The surface covered by this nanobody is mostly helical, with a patch of hydrophobic side chains, several acidic residues and a short loop near the end of the chain. It belongs to a DUF2007 domain-containing protein from Phocaeicola paurosaccharolyticus.

Target sequence: MTLKSLPQMQNSYQLAILKSILDDEEIPYFVRNENLSAAYGFIPDFQEELQVSEENYDRAIEIIKKGFPEITIE

Starting nanobody: QVQLQESGGGLVQPGGSLRLSCTASESLSNFLIMGWYRQISGKERELVARILKYLDLKDYSDSVKGRFTITRDNTKNTVYLQMNSLKRGDTAVYYCNAFGREGGRLESIWGQGTQVTVSS

Here is the predicted structure of the unmutated complex.
Amino acid sequence: MTLKSLPQMQNSYQLAILKSILDDEEIPYFVRNENLSAAYGFIPDFQEELQVSEENYDRAIEIIKKGFPEITIE
Amino acid sequence: QVQLQESGGGLVQPGGSLRLSCTASESLSNFLIMGWYRQISGKERELVARILKYLDLKDYSDSVKGRFTITRDNTKNTVYLQMNSLKRGDTAVYYCNAFGREGGRLESIWGQGTQVTVSS
Repeated sequence: MTLKSLPQMQNSYQLAILKSILDDEEIPYFVRNENLSAAYGFIPDFQEELQVSEENYDRAIEIIKKGFPEITIE
Repeated sequence: QVQLQESGGGLVQPGGSLRLSCTASESLSNFLIMGWYRQISGKERELVARILKYLDLKDYSDSVKGRFTITRDNTKNTVYLQMNSLKRGDTAVYYCNAFGREGGRLESIWGQGTQVTVSS
């Protein structure tokens, strides 16, 4: 099973909204806090890196593209 | 097919207020996110505010925090944007956006836009 990182959200409200949608869509996600502790000395939730399985990646990206259209995804 | 109808735009002096309305042709319960975006002439469309369906979670751009308030009224299928302390830089076309399920697919739906002009 290969995990893929989702685009990082810009604030805690965006992140909370994305997590709620992923839960509603029954898309399992995993939280990774890589690089956050170096910036703050603790880990704020909005800078969490979310990962999903390769199987769910395209669905998760579609949610981000359509639900957060101001976020540019390459 | 779901449609969004914006209203409430117009001409206002700096420091003034306007309230935008966005009414959906179907229940707001079908949408996960409702929001407002704007396009300032010559610029890309940008987020103004969004609100999550089930929680009182609201996300505002930094440029409008403390001045604008997004609310929803499920009984009227309407989302509002209260715009206070308007500035000339708020002049833009404002678009309503809804994201949710329609016909088993996740869809993003846009209104046609309403012009807000802040000028003395």

Structures and binding effects alike were computed with a model, not measured. Residues are numbered sequentially along each chain, not by an antibody scheme. Each step edited the template, meaning the best nanobody so far.

Step 1 combined two CDR3 edits, F99->Y and L106->F. F99 lay against the target's I63, K66 and G67, while L106 touched the target's E25 and I63 and made a backbone hydrogen bond with K66. Predicted affinity decreased, and the template stayed as it was. Both new residues kept the old partners, so the contacts did not explain the loss, and this step alone could not assign it to either edit.

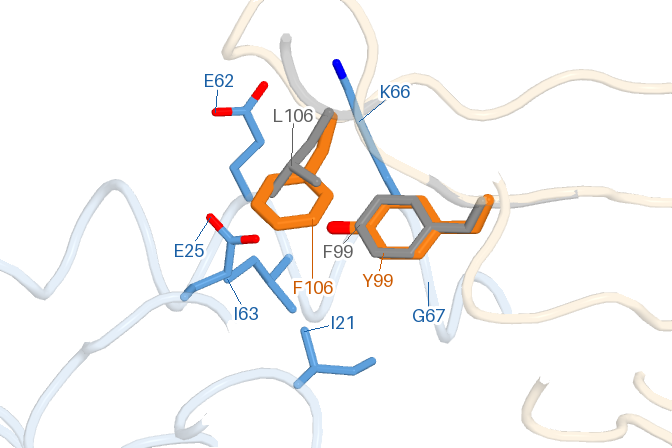
F99->Y and L106->F near the target's E25, I63, K66 and G67, with old side chains in gray, new ones in orange and target residues in blue. Only one of the repeated predictions is pictured each time, with dashes for its possible hydrogen bonds; the text follows the consensus of the predictions, so the two can differ.

Step 2 made the edit D59->L in CDR2, where the aspartate hydrogen-bonded to the target's N11 and rested on Y13. The result was a far poorer predicted binder and was dropped. Leucine touched both residues but could not form the hydrogen bond, and the nanobody's I33 and R50 lost some hydrophobic contacts. The aspartate may have helped seat the wider interface.

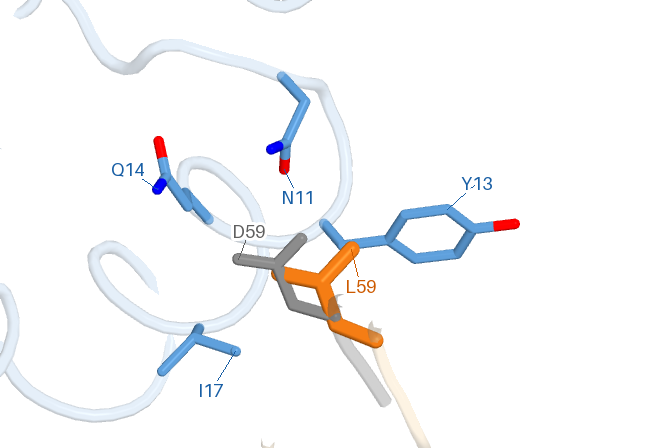
D59->L beside the target's N11, Y13, Q14 and I17.

Step 3 tried R50->M, replacing a CDR2 arginine that leaned on the target's I17 and F68 and formed a salt bridge with E70. Predicted binding hardly changed, and arginine stayed. Methionine kept the packing without the bridge, while the nanobody's D59 gained a hydrogen bond to the target's Q14. Either the bridge was worth little or the new bond offset its loss.

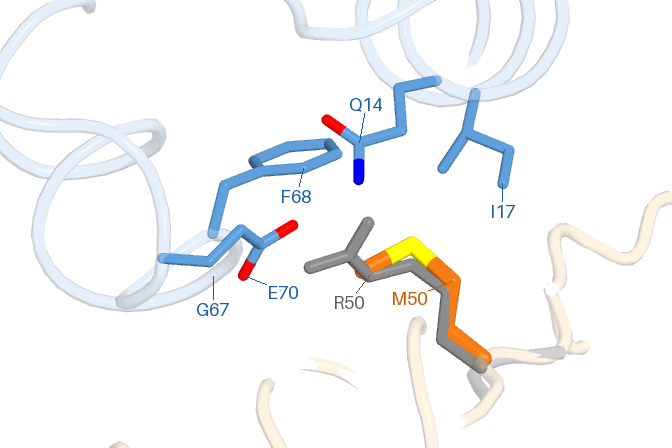
R50->M with the target's Q14, I17, F68 and E70.

Step 4 introduced L106->Y, at the leucine that touched the target's E25 and I63. Predicted affinity increased, and this design became the template. Tyrosine preserved those contacts and the backbone bond to the target's K66, reached R59 and E62, and hydrogen-bonded to both E25 and R59. A ring tipped with a hydroxyl probably suited this spot, where a hydrophobic side chain lies among charged ones.

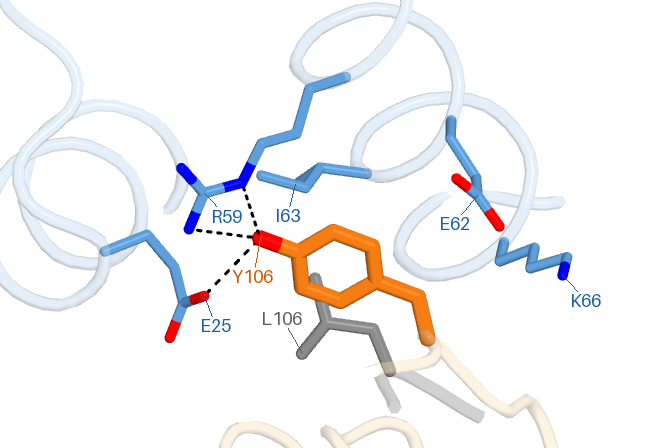
L106->Y among the target's E25, R59, E62, I63 and K66.

In step 5, Y106->W exchanged that tyrosine, with its bonds to the target's E25 and R59, for a larger aromatic. The variant scored far below the template and was discarded. Tryptophan reached the target's I21 but lost both side-chain hydrogen bonds, and the nanobody's I33 came away from the target's I21, G67 and F68. The bulkier ring may have disturbed the packing next to it.

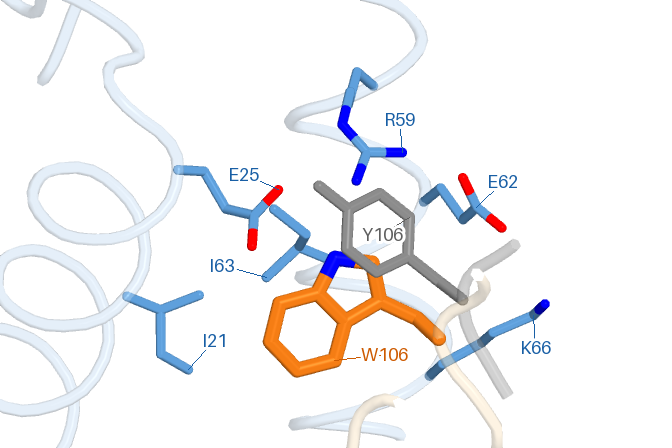
Y106->W with the target's I21, E25, R59 and I63.

Step 6 made the edit L55->I in CDR2, where leucine only grazed the target's S20. The predicted effect was neutral, so leucine remained. Isoleucine made the same glancing contact, suggesting that side-chain shape mattered little at this edge.

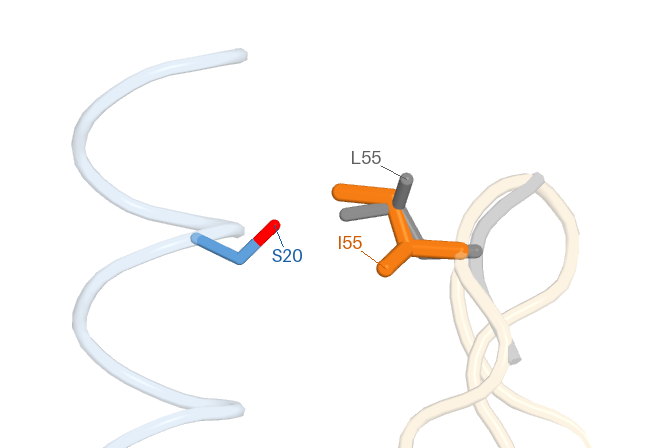
L55->I next to the target's S20.

Step 7 applied the same swap nearby, L57->I, at a residue resting on the target's A16. It scored about level with the template and was not kept. Isoleucine touched the target's I17 as well as A16, but the added contact apparently brought little.

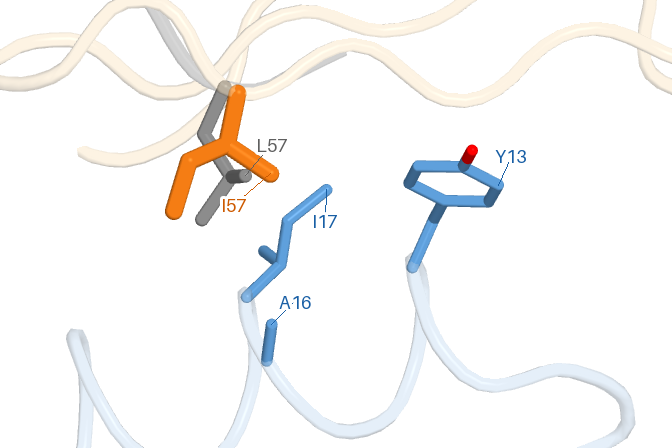
L57->I beside the target's Y13, A16 and I17.

Step 8 paired D59->N with Y106->T. The aspartate had hydrogen-bonded to the target's N11, and the tyrosine had spanned the target's E25, R59, E62 and I63. Predicted affinity decreased sharply, and neither edit was retained. Asparagine held only the contact with the target's Y13, and threonine only the backbone bond to K66. Both sites lost interactions, so the cost could not be divided between them.

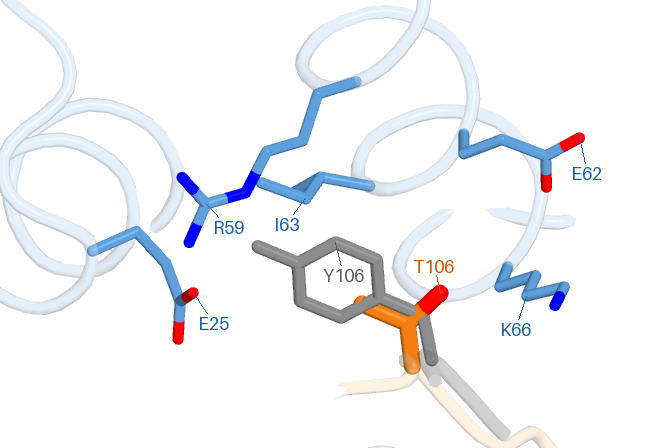
Y106->T with the target's E25, R59, E62, I63 and K66.

Step 9 tested Y106->D, again replacing the ring that covered the target's I63 and bonded to E25 and R59. This design was predicted to bind far worse, so tyrosine stayed. Aspartate formed a salt bridge with the target's R59 and still touched E62, but gave up E25 and I63. A charge pair seemingly could not replace the ring's packing and hydrogen bonds, especially with glutamates nearby.

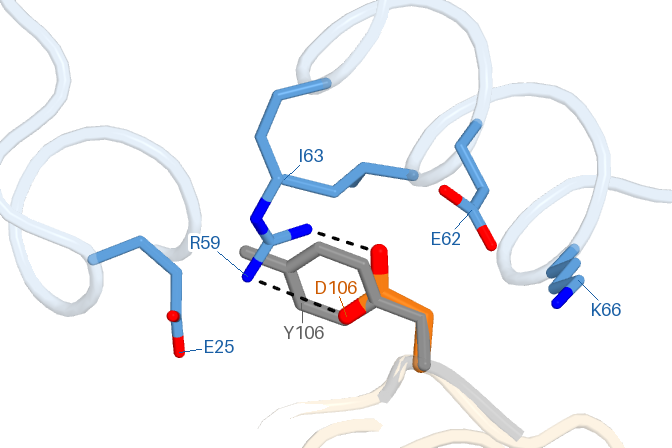
Y106->D among the target's E25, R59, E62 and I63.

Step 10 made the edit F99->L, where the phenyl ring lay across the target's I63, K66 and G67. Predicted affinity held steady, and the template kept phenylalanine. Leucine lost the target's I63, while the nanobody's Y106 gained a backbone hydrogen bond with the target's E62. A smaller hydrophobic residue appeared adequate here.

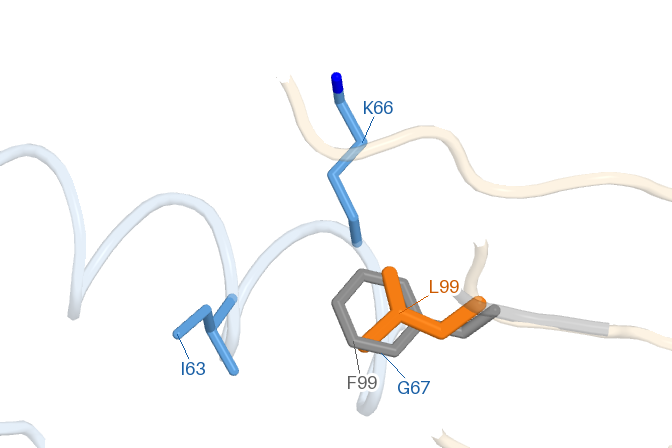
F99->L against the target's I63, K66 and G67.

Step 11 brought L32->Y to CDR1, where leucine only brushed the target's I21, D24 and E25. The variant was a better predicted binder and took over as the template. Tyrosine settled against these residues and hydrogen-bonded to the target's E25, probably filling space that leucine had left open.

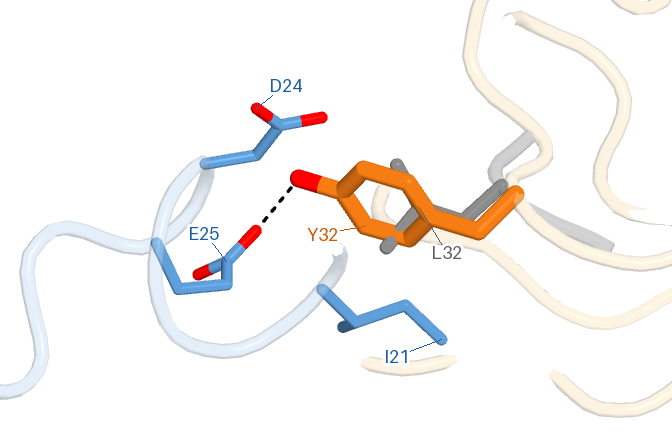
L32->Y beside the target's I21, D24 and E25.

Step 12 reversed a charge with R50->D, at the arginine that touched the target's I17 and F68 and paired with E70. There was little predicted effect, and the edit was not adopted. Aspartate lost those contacts and sat near the like-charged E70, while the nanobody's Y54 gained packing and a hydrogen bond with the target's D24. That may have compensated, but together with the methionine result it suggested that the salt bridge was dispensable.

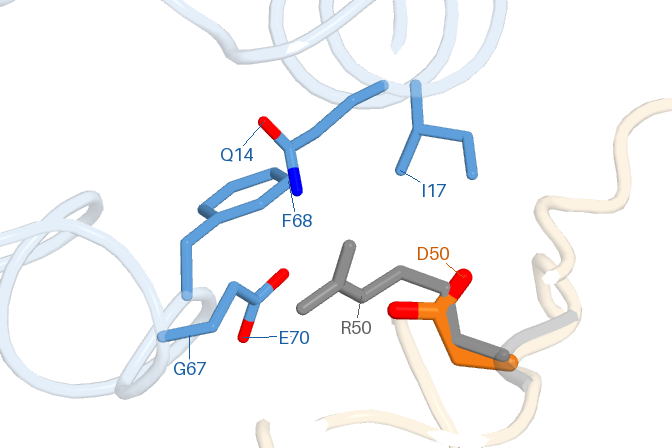
R50->D with the target's I17, F68 and E70.

Step 13 repeated L55->I on the current template, where leucine still skimmed the target's S20. It was predicted to bind about equally well and was left behind. Isoleucine had no lasting contact with the target, as would fit a peripheral position.

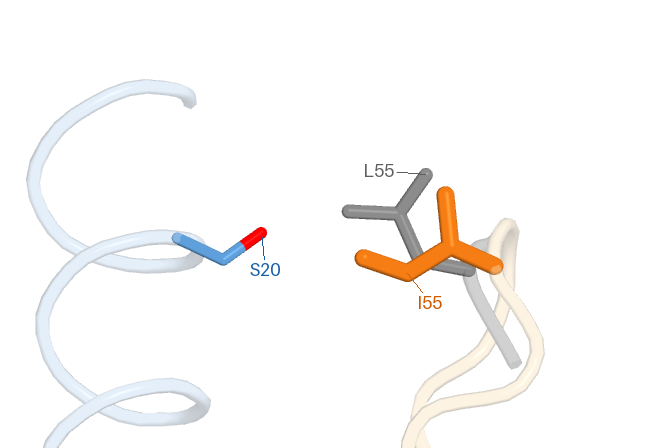
L55->I near the target's S20.

In step 14, Y32->F removed the hydroxyl from the residue that lay on the target's I21, D24 and E25 and hydrogen-bonded to E25. Predicted affinity was essentially unchanged, and tyrosine was retained. Phenylalanine still covered the target's I21 and E25 but lost D24 and the hydrogen bond, and the nanobody's I33 and L57 shed some packing. The earlier gain at position 32 therefore probably owed more to the ring than to the hydroxyl.

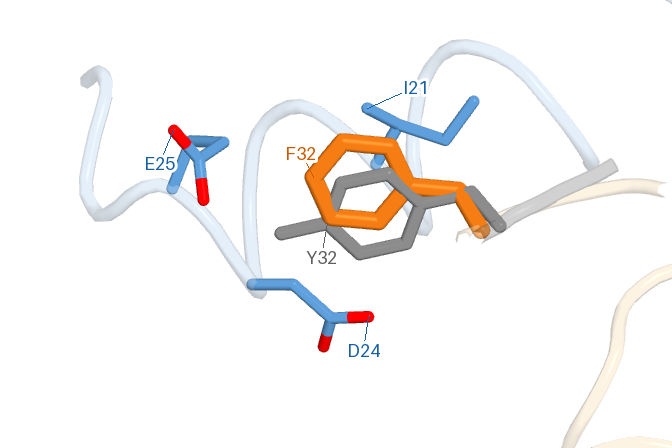
Y32->F against the target's I21, D24 and E25.

Step 15 tried F99->R, at the ring covering the target's I63, K66 and G67. The predicted effect was strongly negative, and the edit was rejected. The nanobody could no longer be placed reliably on the target, leaving no new contacts to interpret. A positive charge may have been hard to accommodate between the target's hydrophobic I63 and positive K66.

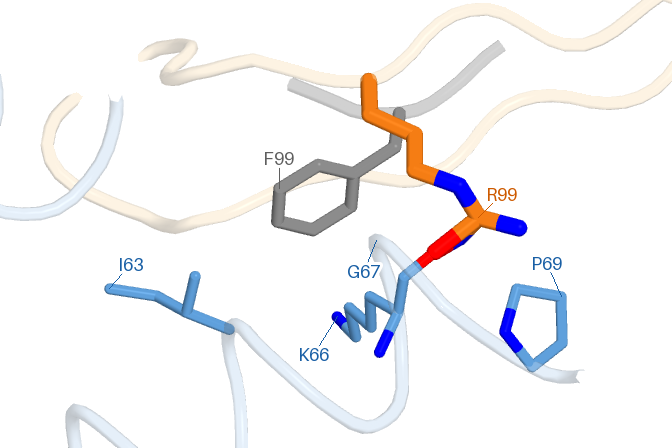
F99->R with the target's I63, K66, G67 and P69.

Step 16 combined M34->I in CDR1 with Y54->K in CDR2. The methionine had no persistent contact with the target, and the tyrosine only just reached the target's D24. The pair scored above the template, and both edits were carried forward. Lysine lay against the target's D24 and formed a salt bridge with it, isoleucine stayed out of the interface, and the nanobody's R50 gained a hydrogen bond to the backbone of the target's G67. The new charge pair was a plausible cause, but neither edit was tested alone, and I34 could have acted indirectly.

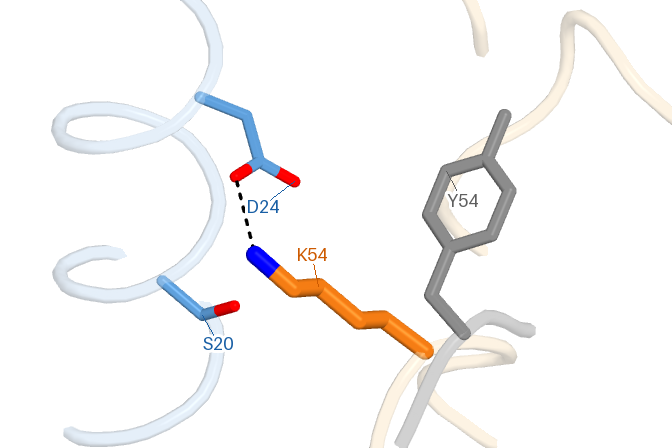
Y54->K beside the target's S20 and D24.

Step 17 made the edit F99->Y by itself, adding a hydroxyl to the ring on the target's I63, K66 and G67. The design was predicted to bind worse and was set aside. Tyrosine had the same partners, so the contacts offered no explanation, though burying an unpaired hydroxyl is one possibility. This edit may also have contributed to the loss in step 1.

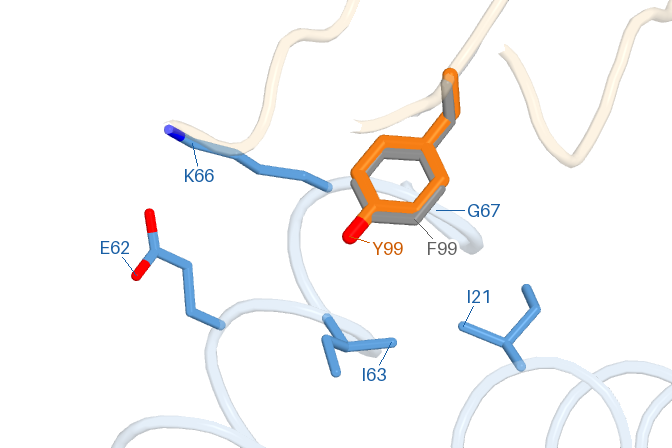
F99->Y near the target's I21, E62, I63, K66 and G67.

Step 18 revisited L57->I, with leucine now touching the target's A16 and I17. Predicted binding was much the same, and the template stood. Isoleucine traded the target's A16 for Y13 while keeping I17, apparently an even exchange.

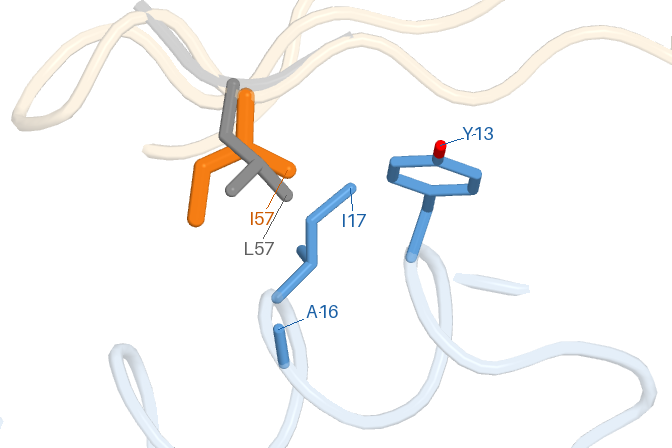
L57->I with the target's Y13, A16 and I17.

Step 19 introduced Y32->N, at the tyrosine lying across the target's I21, D24 and E25. Predicted affinity decreased, and the edit was dropped. Asparagine made only faint contact with the target's D24, supporting the idea that this position benefited from a large ring.

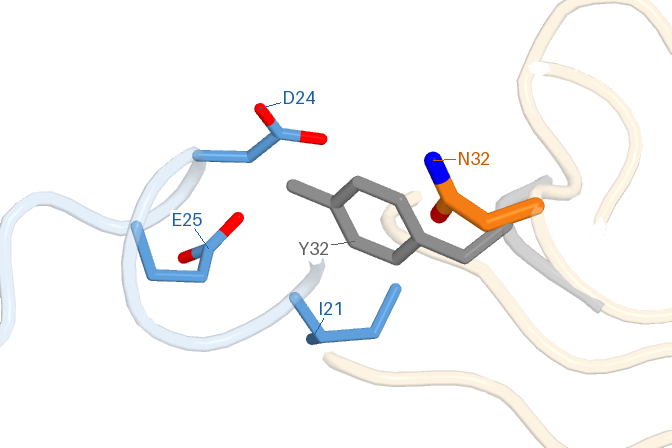
Y32->N next to the target's I21, D24 and E25.

The best design was the template from step 16, carrying L32->Y, M34->I, Y54->K and L106->Y. It was predicted to bind far better than the starting nanobody, with a confidently modelled interface.

Final nanobody: QVQLQESGGGLVQPGGSLRLSCTASESLSNFYIIGWYRQISGKERELVARILKKLDLKDYSDSVKGRFTITRDNTKNTVYLQMNSLKRGDTAVYYCNAFGREGGRYESIWGQGTQVTVSS

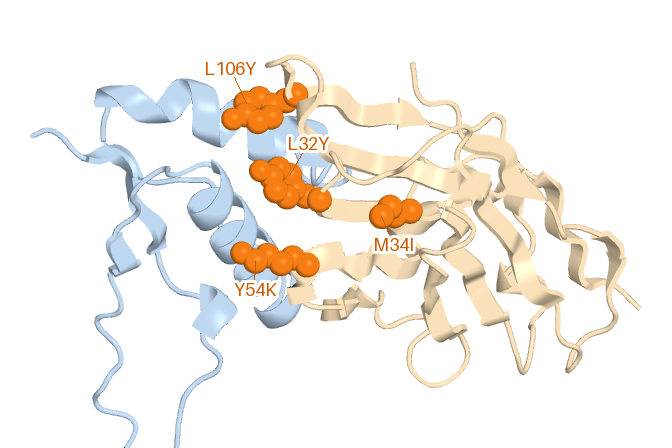
The whole final complex, with the target in pale blue, the nanobody in pale orange and the side chains that differ from the start as orange spheres.

Taken together, the predictions favored a binder that covers the target's hydrophobic patch and reaches the charged residues around it. The nanobody's I33 sat on the target's I17, I21, G67 and F68, while framework residues Y37, L47 and W110 covered the target's P69 and E70, though none of these was edited. Position 106 did best with tyrosine, which combined packing with hydrogen bonds to the target's E25 and R59. Position 32 favored an aromatic ring, either tyrosine or phenylalanine, and position 99 a nonpolar side chain, either phenylalanine or leucine. The nanobody's D59 was worth keeping beside the target's N11, and lysine at 54, facing the target's D24, was favored in combination with isoleucine at 34.

Nanobody positions 50, 55 and 57 tolerated the replacements tried without gaining from them. The predictions argued against tryptophan or aspartate at 106, tyrosine or arginine at 99, asparagine at 32, leucine at 59, and the pairing of asparagine at 59 with threonine at 106.